Researcher: The starting design is a nanobody against a diguanylate cyclase from Paenibacillus, possibly just one domain of the enzyme.

Target sequence: MQSGTLIIDIDDFRSYNAAYGLQGGDLCLQWIGEVLTVVSEQHNALISRLRGGTFMLKLKNTTSQYSAKLAEEIRQHVLALQIQRESSGPSGVVTVSVGGAVQVPDENSNASELIEKASRALAQAKSEGKNRAIVV

Starting nanobody: QVQLVETGGGLVQPGGSLKLSCAASGSTISSDVVGWYRQAPGKQRELVATMLTGGGTLSEDSVKGRFTISRDNAKNTVYLQMNSLKPEDTAVYYCNAVELGPDGNNYWGQGTQVTVSS

Here is the predicted structure of the unmutated complex.
């Protein structure tokens, strides 16, 4: 059994806040946070908000394949909200990028190594064009 | 391809109820994310309620406790039960279905007018 972490980040959230103000940004965060709460309950994951437009899900019992499917499910559910944004960004709606990683929980590896791997996967997802999920 | 047709809109007094229906044809939407959106004159279209795959539902704060999204997969239909209607709920209501997947399709209905006025 592996544990996993997914890091979810709203694409171009700074520009969204600039266009829609702090109230608009807070409503966007609320919708996305609620989606993540529902999905986390369905998958027995622990959700937390890191900062700004960034969330994290922790999975106690997972596989690389299961975590990758969940990451893609999250991305697609956010896309399916169809939250309109100005023409910044490729889709005309709010999207997220997701980075994830898994590891064996009984190793000497620690939680910070898992988070670092997920953060690098997220950076890769963003560099490849955003609105995508990468799990390593 | 999926076509979505909304029905059930109309004129209703404050405090009244309406039930909107969104019938899908062409293909099943049973595995899709479905939602109801509304657009009042001069405002952006906004999400009102959605049902995720797996059945979890979300709704905006101003309609929580008053509006309920549901679906009947045997009829390939999505509903919005709207209770305790207020003038602020006046808008065109649109049904949406989104097929998940890398090439998933996004379908919108034509909309149905809901007017809450004394």
């Amino acid at each position: 059994m592996q544990s996993g972490t997914l890091i979810i980040d709203i694409d171009d959230f700074r520009s969204y806040n600039a266009a829609y103000g702090l109230q608009g940004g807070d409503l966007c965060l609320q919708w996305i946070g609620e989606v993540l709460t529902v999905v986390s309950e369905q998958h027995n994951a622990l959700i937390s908000r890191l900062r700004g437009g960034t969330f994290m899900l922790k999975l106690k019992n997972t596989t690389s394949q299961y975590s990758a499917k969940l990451a893609e499910e999250i991305r697609q559910h956010v896309l399916a909200l169809q939250i309109q944004r100005e023409s910044s960004g490729p889709s005309g709606v709010v999207t997220v990028s997701v980075g994830g990683a898994v590891q064996v929980p009984d190793e000497n590896s620690n939680a910070s190594e898992l988070i670092e791997k997920a953060s690098r996967a997220l950076a890769q997802a963003k560099s490849e064009g955003k609105n995508r999920a990468i799990v390593v | 391809q999926v076509q979505l047709v909304e029905t059930g809109g109309g004129l209703v007094q404050p405090g009244g109820s309406l039930k909107l229906s969104c019938a899908a044809s062409g293909s099943t939407i049973s595995s899709d994310v479905v939602g109801w959106y509304r657009q009042a004159p001069g405002k952006q279209r906004e999400l009102v309620a959605t049902m995720l795959t797996g059945g979890g539902t979300l709704s905006e704060d101003s309609v929580k406790g008053r509006f309920t999204i549901s679906r009947d997969n045997a009829k390939n239909t999505v509903y919005l039960q709207m209770n305790s209607l207020k003038p602020e709920d006046t808008a065109v209501y649109y049904c949406n279905a989104v097929e998940l997947g890398p090439d998933g399709n996004n379908y919108w209905g034509q909309g149905t007018q809901v007017t809450v006025s004394s």

How does it sit on the target?

Modeller: The structures and binding effects here are all computed rather than measured, so they may be mistaken. Numbering runs sequentially along each chain, without an antibody scheme.

The nanobody covers a mostly helical surface. Its framework Leu47 and CDR2 residues Leu52 and Leu58 lie over a patch formed by target Trp31, Glu34, Val35, Val38, His77 and Leu81. Binder Thr53 hydrogen-bonds to target Gln42 and His77, while CDR3 meets target Gln76, Ala80 and Gln82. From the framework, Tyr37 hydrogen-bonds to the backbone of target Ala80 and Leu81, and Lys64 forms a salt bridge with target Glu34. Each mutant is compared with the baseline, meaning the best design so far.

Researcher: What happens with Leu58→Lys/Asn106→His?

Modeller: This mutant is strongly disfavored by the calculation. In the baseline, binder Leu58 rests against target Trp31, Glu34 and Val35, and Asn106 in CDR3 hydrogen-bonds to target Gln82. The mutant cannot be placed reliably, so its contacts are unknown. A charge on a largely nonpolar patch could be costly, as could a lost hydrogen bond, but the two effects cannot be separated.

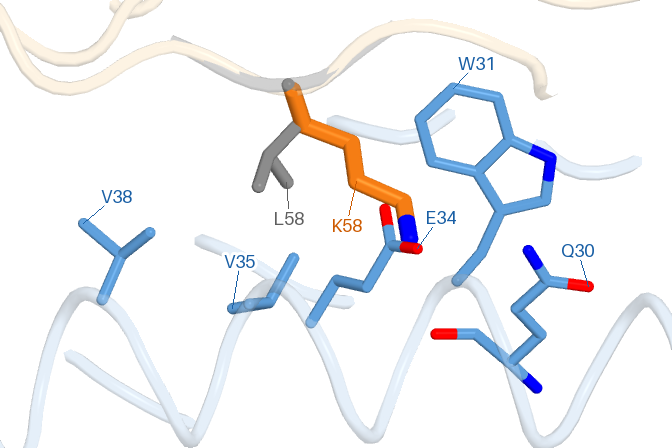
Leu58→Lys overlaid on the baseline pose near target Gln30, Trp31, Glu34, Val35 and Val38, with the old side chain gray, the new one orange and target residues blue. The close-ups each come from a single predicted structure, whose polar contacts are dashed; some don't hold up in repeat predictions, and the text doesn't count them.

Researcher: How about Gly55→Phe, in CDR2?

Modeller: The calculation disfavors it heavily. Binder Gly55 only grazes target Gln42, and with phenylalanine there is no dependable binding arrangement. The ring may not fit, or the loop may need a backbone shape that glycine adopts more easily than other residues.

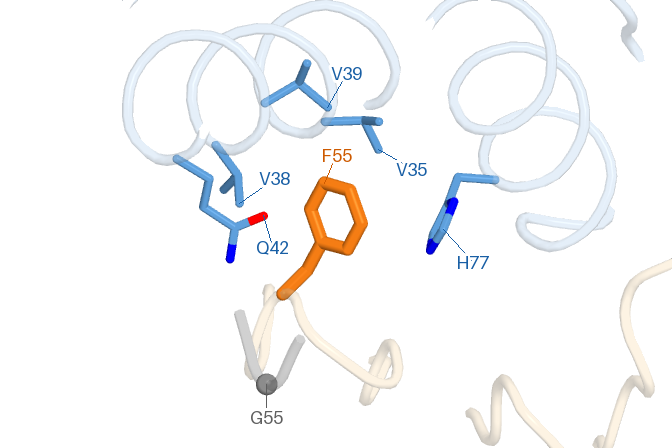
Gly55→Phe with target Val35, Val38, Val39, Gln42 and His77.

Researcher: And Thr50→Arg/Leu100→Ile?

Modeller: That pair is disfavored. Binder Thr50, in CDR2, has only slight contact with target Trp31 and Leu81. Arginine reaches further, lying against target Ala80 and Leu81 and hydrogen-bonding to the Ala80 backbone. In CDR3, isoleucine keeps the contact that Leu100 has with target Gln76. However, the backbone of binder Thr53 loses its hydrogen bond to target His77. The new contacts may come at the expense of how CDR2 sits, though either substitution could be responsible.

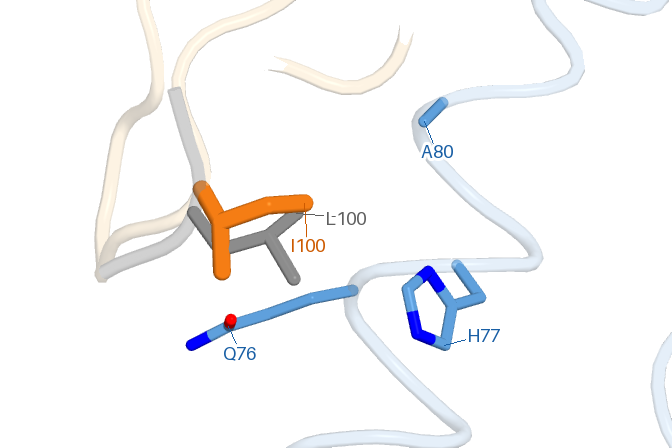
Leu100→Ile with target Gln76, His77 and Ala80.

Researcher: What does Asp32→Tyr do?

Modeller: It is disfavored by a wide margin. Binder Asp32, in CDR1, has no consistent contact with the target, yet the mutant has no trustworthy placement. The contacts do not explain this result. An effect on the nanobody's own loop shape is one possibility.

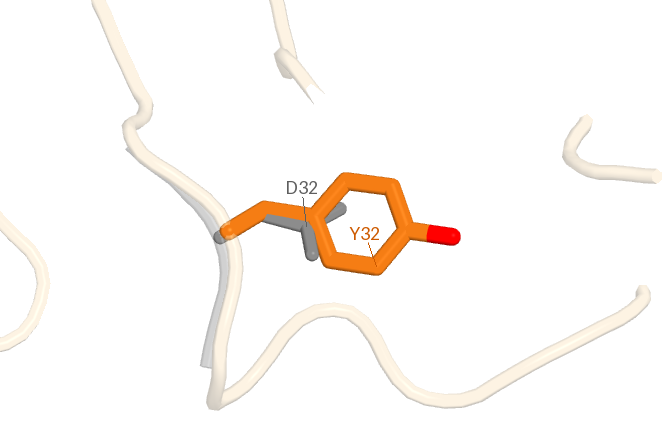
Asp32→Tyr overlaid on the baseline pose, with no target residue near enough to draw.

Researcher: What about Thr53→Pro?

Modeller: The calculation strongly disfavors it. Binder Thr53 uses its backbone to hydrogen-bond with target Gln42 and His77, and its side chain both touches and hydrogen-bonds to His77. Proline has neither a hydroxyl nor a backbone NH, and it restricts the loop's geometry. Those differences plausibly explain why no convincing complex emerges.

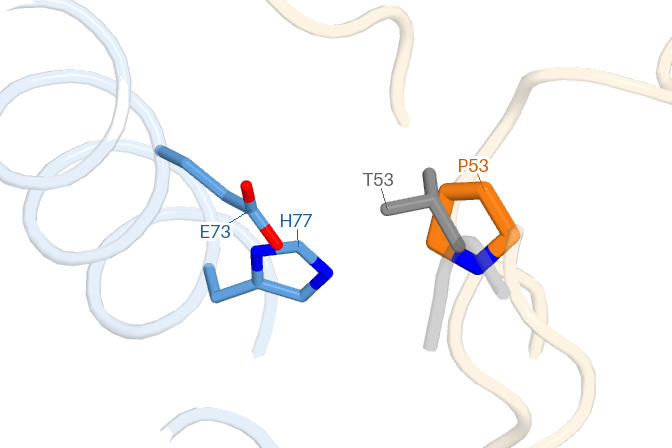
Thr53→Pro overlaid on the baseline pose, with target Glu73 and His77.

Researcher: How does Pro102→Asp fare, in CDR3?

Modeller: It is neither favored nor disfavored, so the starting design remains the baseline. Binder Pro102 just brushes target Gln76. Aspartate lies near target Glu72, a pairing of like charges, but any repulsion seems to matter little at this edge of the interface.

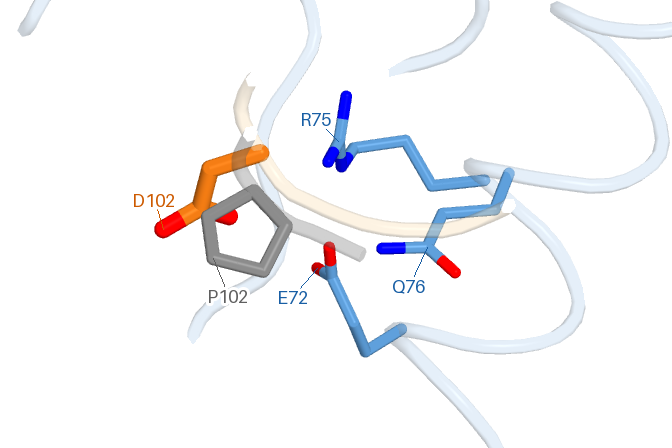
Pro102→Asp with target Glu72, Arg75 and Gln76.

Researcher: And Ser59→Tyr/Val98→His?

Modeller: Together they are sharply disfavored. Binder Ser59, in CDR2, lightly touches target Trp31 and Glu34, while Val98 in CDR3 sits against target Ala80. Both replacements are larger and could crowd the interface, but the mutant's position is too uncertain to show this, and neither can be blamed alone.

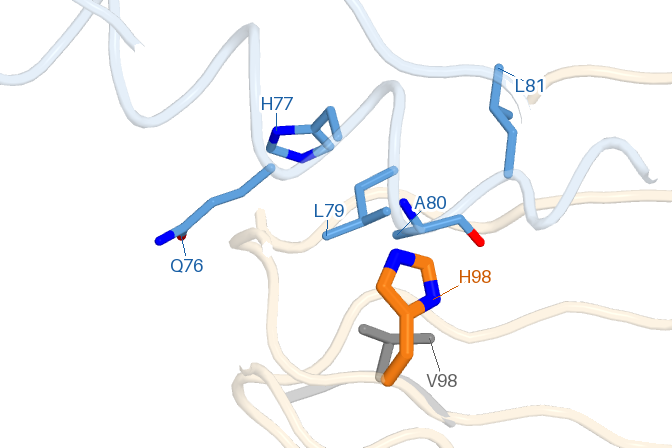
Val98→His overlaid on the baseline pose, with target Gln76, His77, Leu79, Ala80 and Leu81.

Researcher: What comes of Leu58→Tyr/Leu100→Glu?

Modeller: The calculation heavily disfavors this mutant. One binder leucine, lying against target Trp31, Glu34 and Val35, becomes a broad aromatic residue. The other, against target Gln76, becomes charged. Either could spoil a close fit, but there is no reliable model of the new contacts.

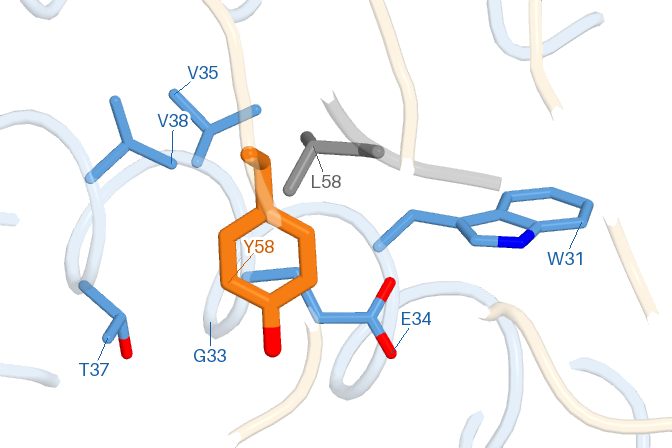
Leu58→Tyr with target Trp31, Gly33, Glu34, Val35, Thr37 and Val38.

Researcher: What about Gly55→Trp?

Modeller: It is strongly disfavored. The glancing contact between binder Gly55 and target Gln42 gives way to a complex with no well-defined arrangement. Phenylalanine behaves the same way, which suggests that this part of CDR2 cannot take a large ring. Whether it needs glycine specifically remains open.

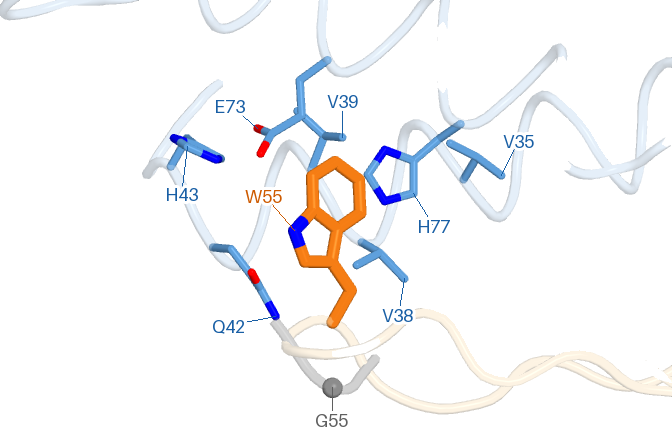
Gly55→Trp with target Val35, Val38, Val39, Gln42, His43, Glu73 and His77.

Researcher: And Pro102→Ser?

Modeller: This one is favored by the calculation and becomes the baseline. Proline skims target Gln76, whereas serine makes no persistent target contact, so the contacts do not account for the gain. A small polar residue may suit this part of the loop. Removing proline is unlikely to be the whole reason, since aspartate brings no clear benefit.

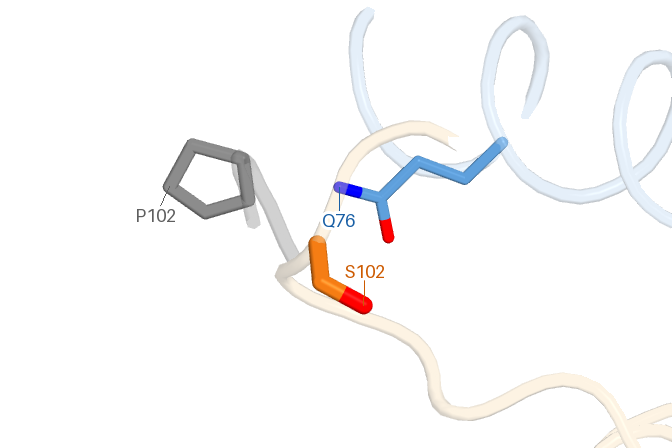
Pro102→Ser with target Gln76.

Researcher: With Ser102 in place, what does Leu58→Tyr/Gly104→Asp do?

Modeller: The pair is disfavored by a large margin. In this baseline, binder Leu58 contacts target Trp31, Glu34, Val35 and Val38, and Gly104 in CDR3 scarcely reaches target Leu79. The mutant cannot be positioned with confidence. Tyrosine may fit poorly in leucine's place, or aspartate may be unwelcome beside a nonpolar side chain. Suspicion falls on position 58 because it recurs in strongly disfavored mutants, although always alongside another substitution.

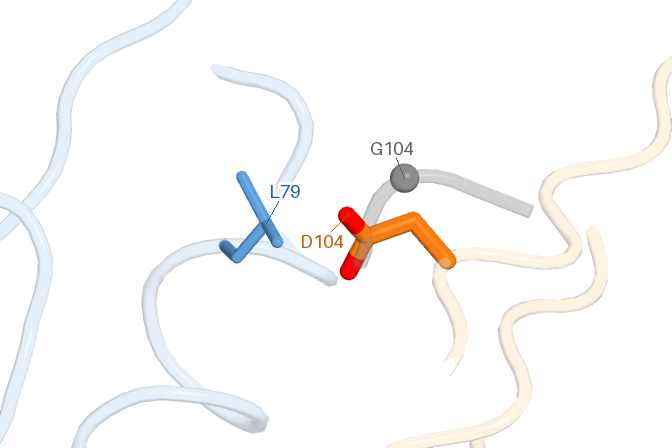
Gly104→Asp overlaid on the baseline pose, with target Leu79.

Researcher: How about Val98→Ala/Gly104→Val?

Modeller: The calculation favors it, and both substitutions are carried forward. Binder Ala98 keeps the contact with target Ala80 using a smaller side chain. Where Gly104 hardly meets target Leu79, valine nestles against Gln76, Leu79 and Ala80. Added nonpolar contact along this helix is a plausible reason, perhaps with alanine leaving room for it, but the gain can only be assigned to the pair.

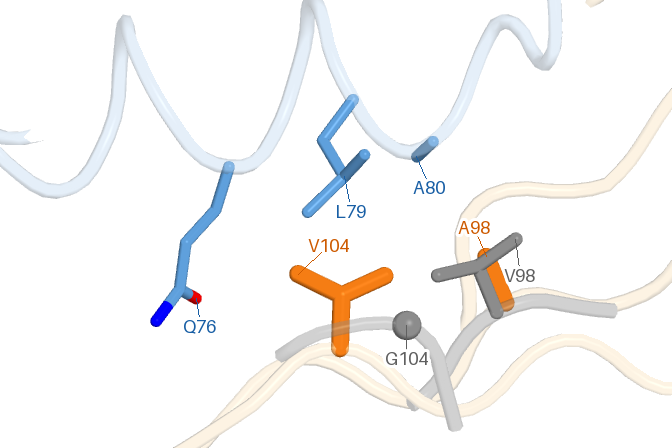
Val98→Ala/Gly104→Val with target Gln76, Leu79 and Ala80.

Researcher: What happens with Gly56→Ala, in CDR2?

Modeller: It is favored and joins the baseline. Binder Gly56 has only marginal contact with target Val38 and Gln42, while alanine's methyl group settles against Val38. Binder Leu58 gives up its own contact with Val38, so the exchange appears worthwhile. A small nonpolar group probably suits the space beside that valine.

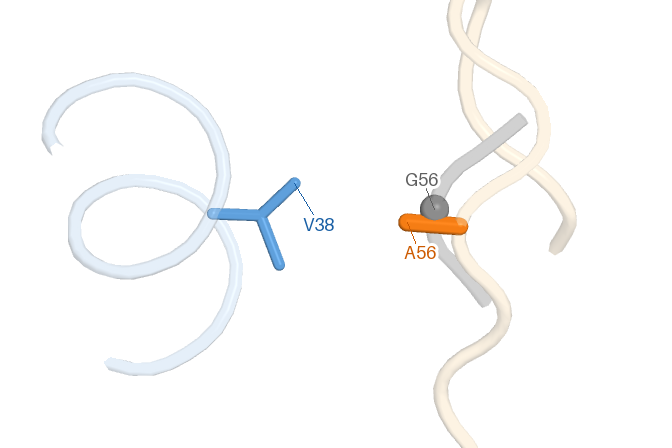
Gly56→Ala with target Val38.

Researcher: And Ala56→Met?

Modeller: The calculation disfavors it, so alanine stays. Methionine still lies against target Val38, but binder Thr53 loses its close packing with target His77. The longer side chain gains no new partner and may nudge the loop out of place. Of glycine, alanine and methionine, alanine seems to match the available room best.

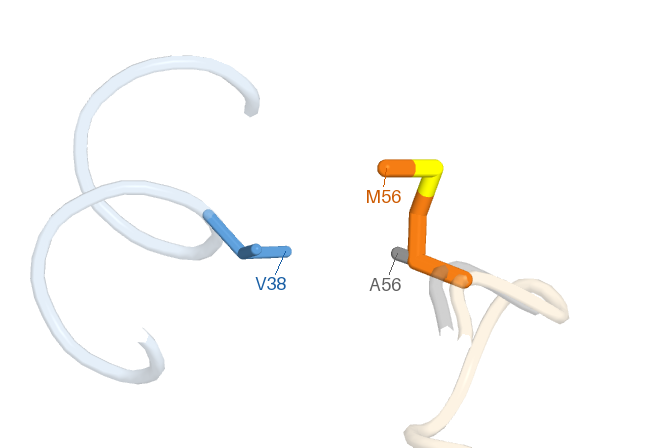
Ala56→Met with target Val38.

Researcher: What does Ser102→Asp do?

Modeller: The calculation has no clear preference, and serine is kept. In this baseline, binder Ser102 makes only faint contact with target Gln76, and aspartate does the same. That fits a position contributing little direct contact.

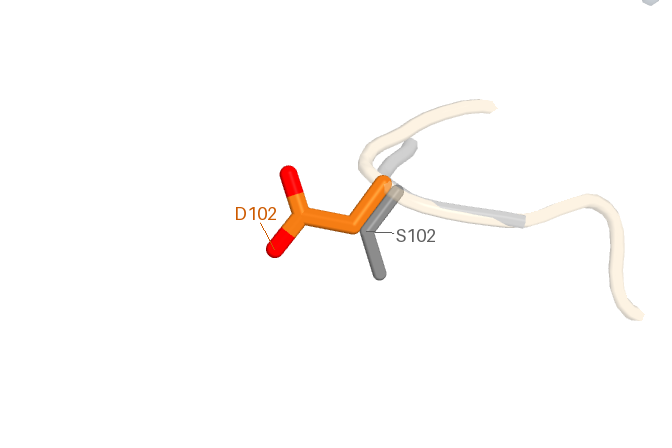
Ser102→Asp, with no target residue near enough to draw.

Researcher: Which design comes out best overall?

Modeller: The one carrying Gly56→Ala/Val98→Ala/Pro102→Ser/Gly104→Val. It is strongly favored over the starting design, and its interface is predicted with confidence.

Final nanobody: QVQLVETGGGLVQPGGSLKLSCAASGSTISSDVVGWYRQAPGKQRELVATMLTGGATLSEDSVKGRFTISRDNAKNTVYLQMNSLKPEDTAVYYCNAAELGSDVNNYWGQGTQVTVSS

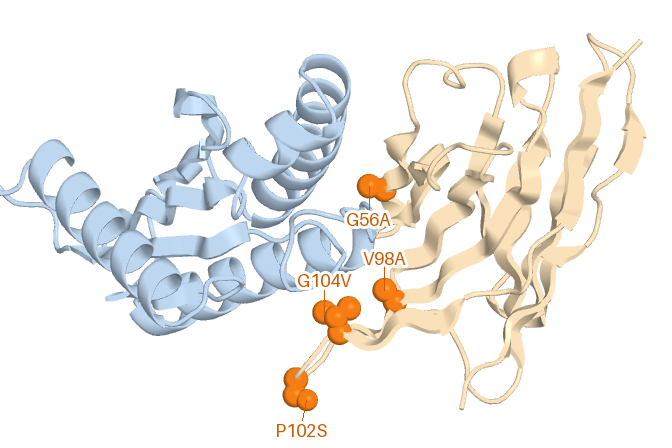
The whole final complex, with the target pale blue, the binder pale orange and the side chains that differ from the start as orange spheres.

Researcher: What does this target want from a binder?

Modeller: The predictions favor closely fitted nonpolar side chains over its helices. Binder Leu47, Leu52 and Leu58 cover the patch around target Trp31, Val35, Val38 and Leu81, with a small Ala56 against Val38. Binder Val33, Ala98, Leu100 and Val104 cover the stretch from target Gln76 to Ala80, with Ala98 and Val104 supported as a pair. At peripheral binder position 102, serine is preferred to proline, and aspartate is not clearly different from either.

Polar contacts surround this core in the model. Binder Thr53 hydrogen-bonds to target His77, and the backbone of binder Gly101 to target Gln76. The framework contributes too, although no mutant tests it. Its Tyr37 bonds to the backbone of target Leu81, Gln44 to target Tyr20, the Arg45 backbone to target Gln84 and Asp61 to target Gln30, while Lys64 pairs with target Glu34.

On the binder, the predictions argue against proline at 53, large rings at 55, methionine at 56 and tyrosine at 32. Less directly, from paired substitutions, they caution against replacing Leu58, enlarging positions 50, 59 or 98, and placing acidic residues at 100 or 104. They favor preserving the fit of CDR2 around target His77 and filling nearby gaps with small nonpolar side chains.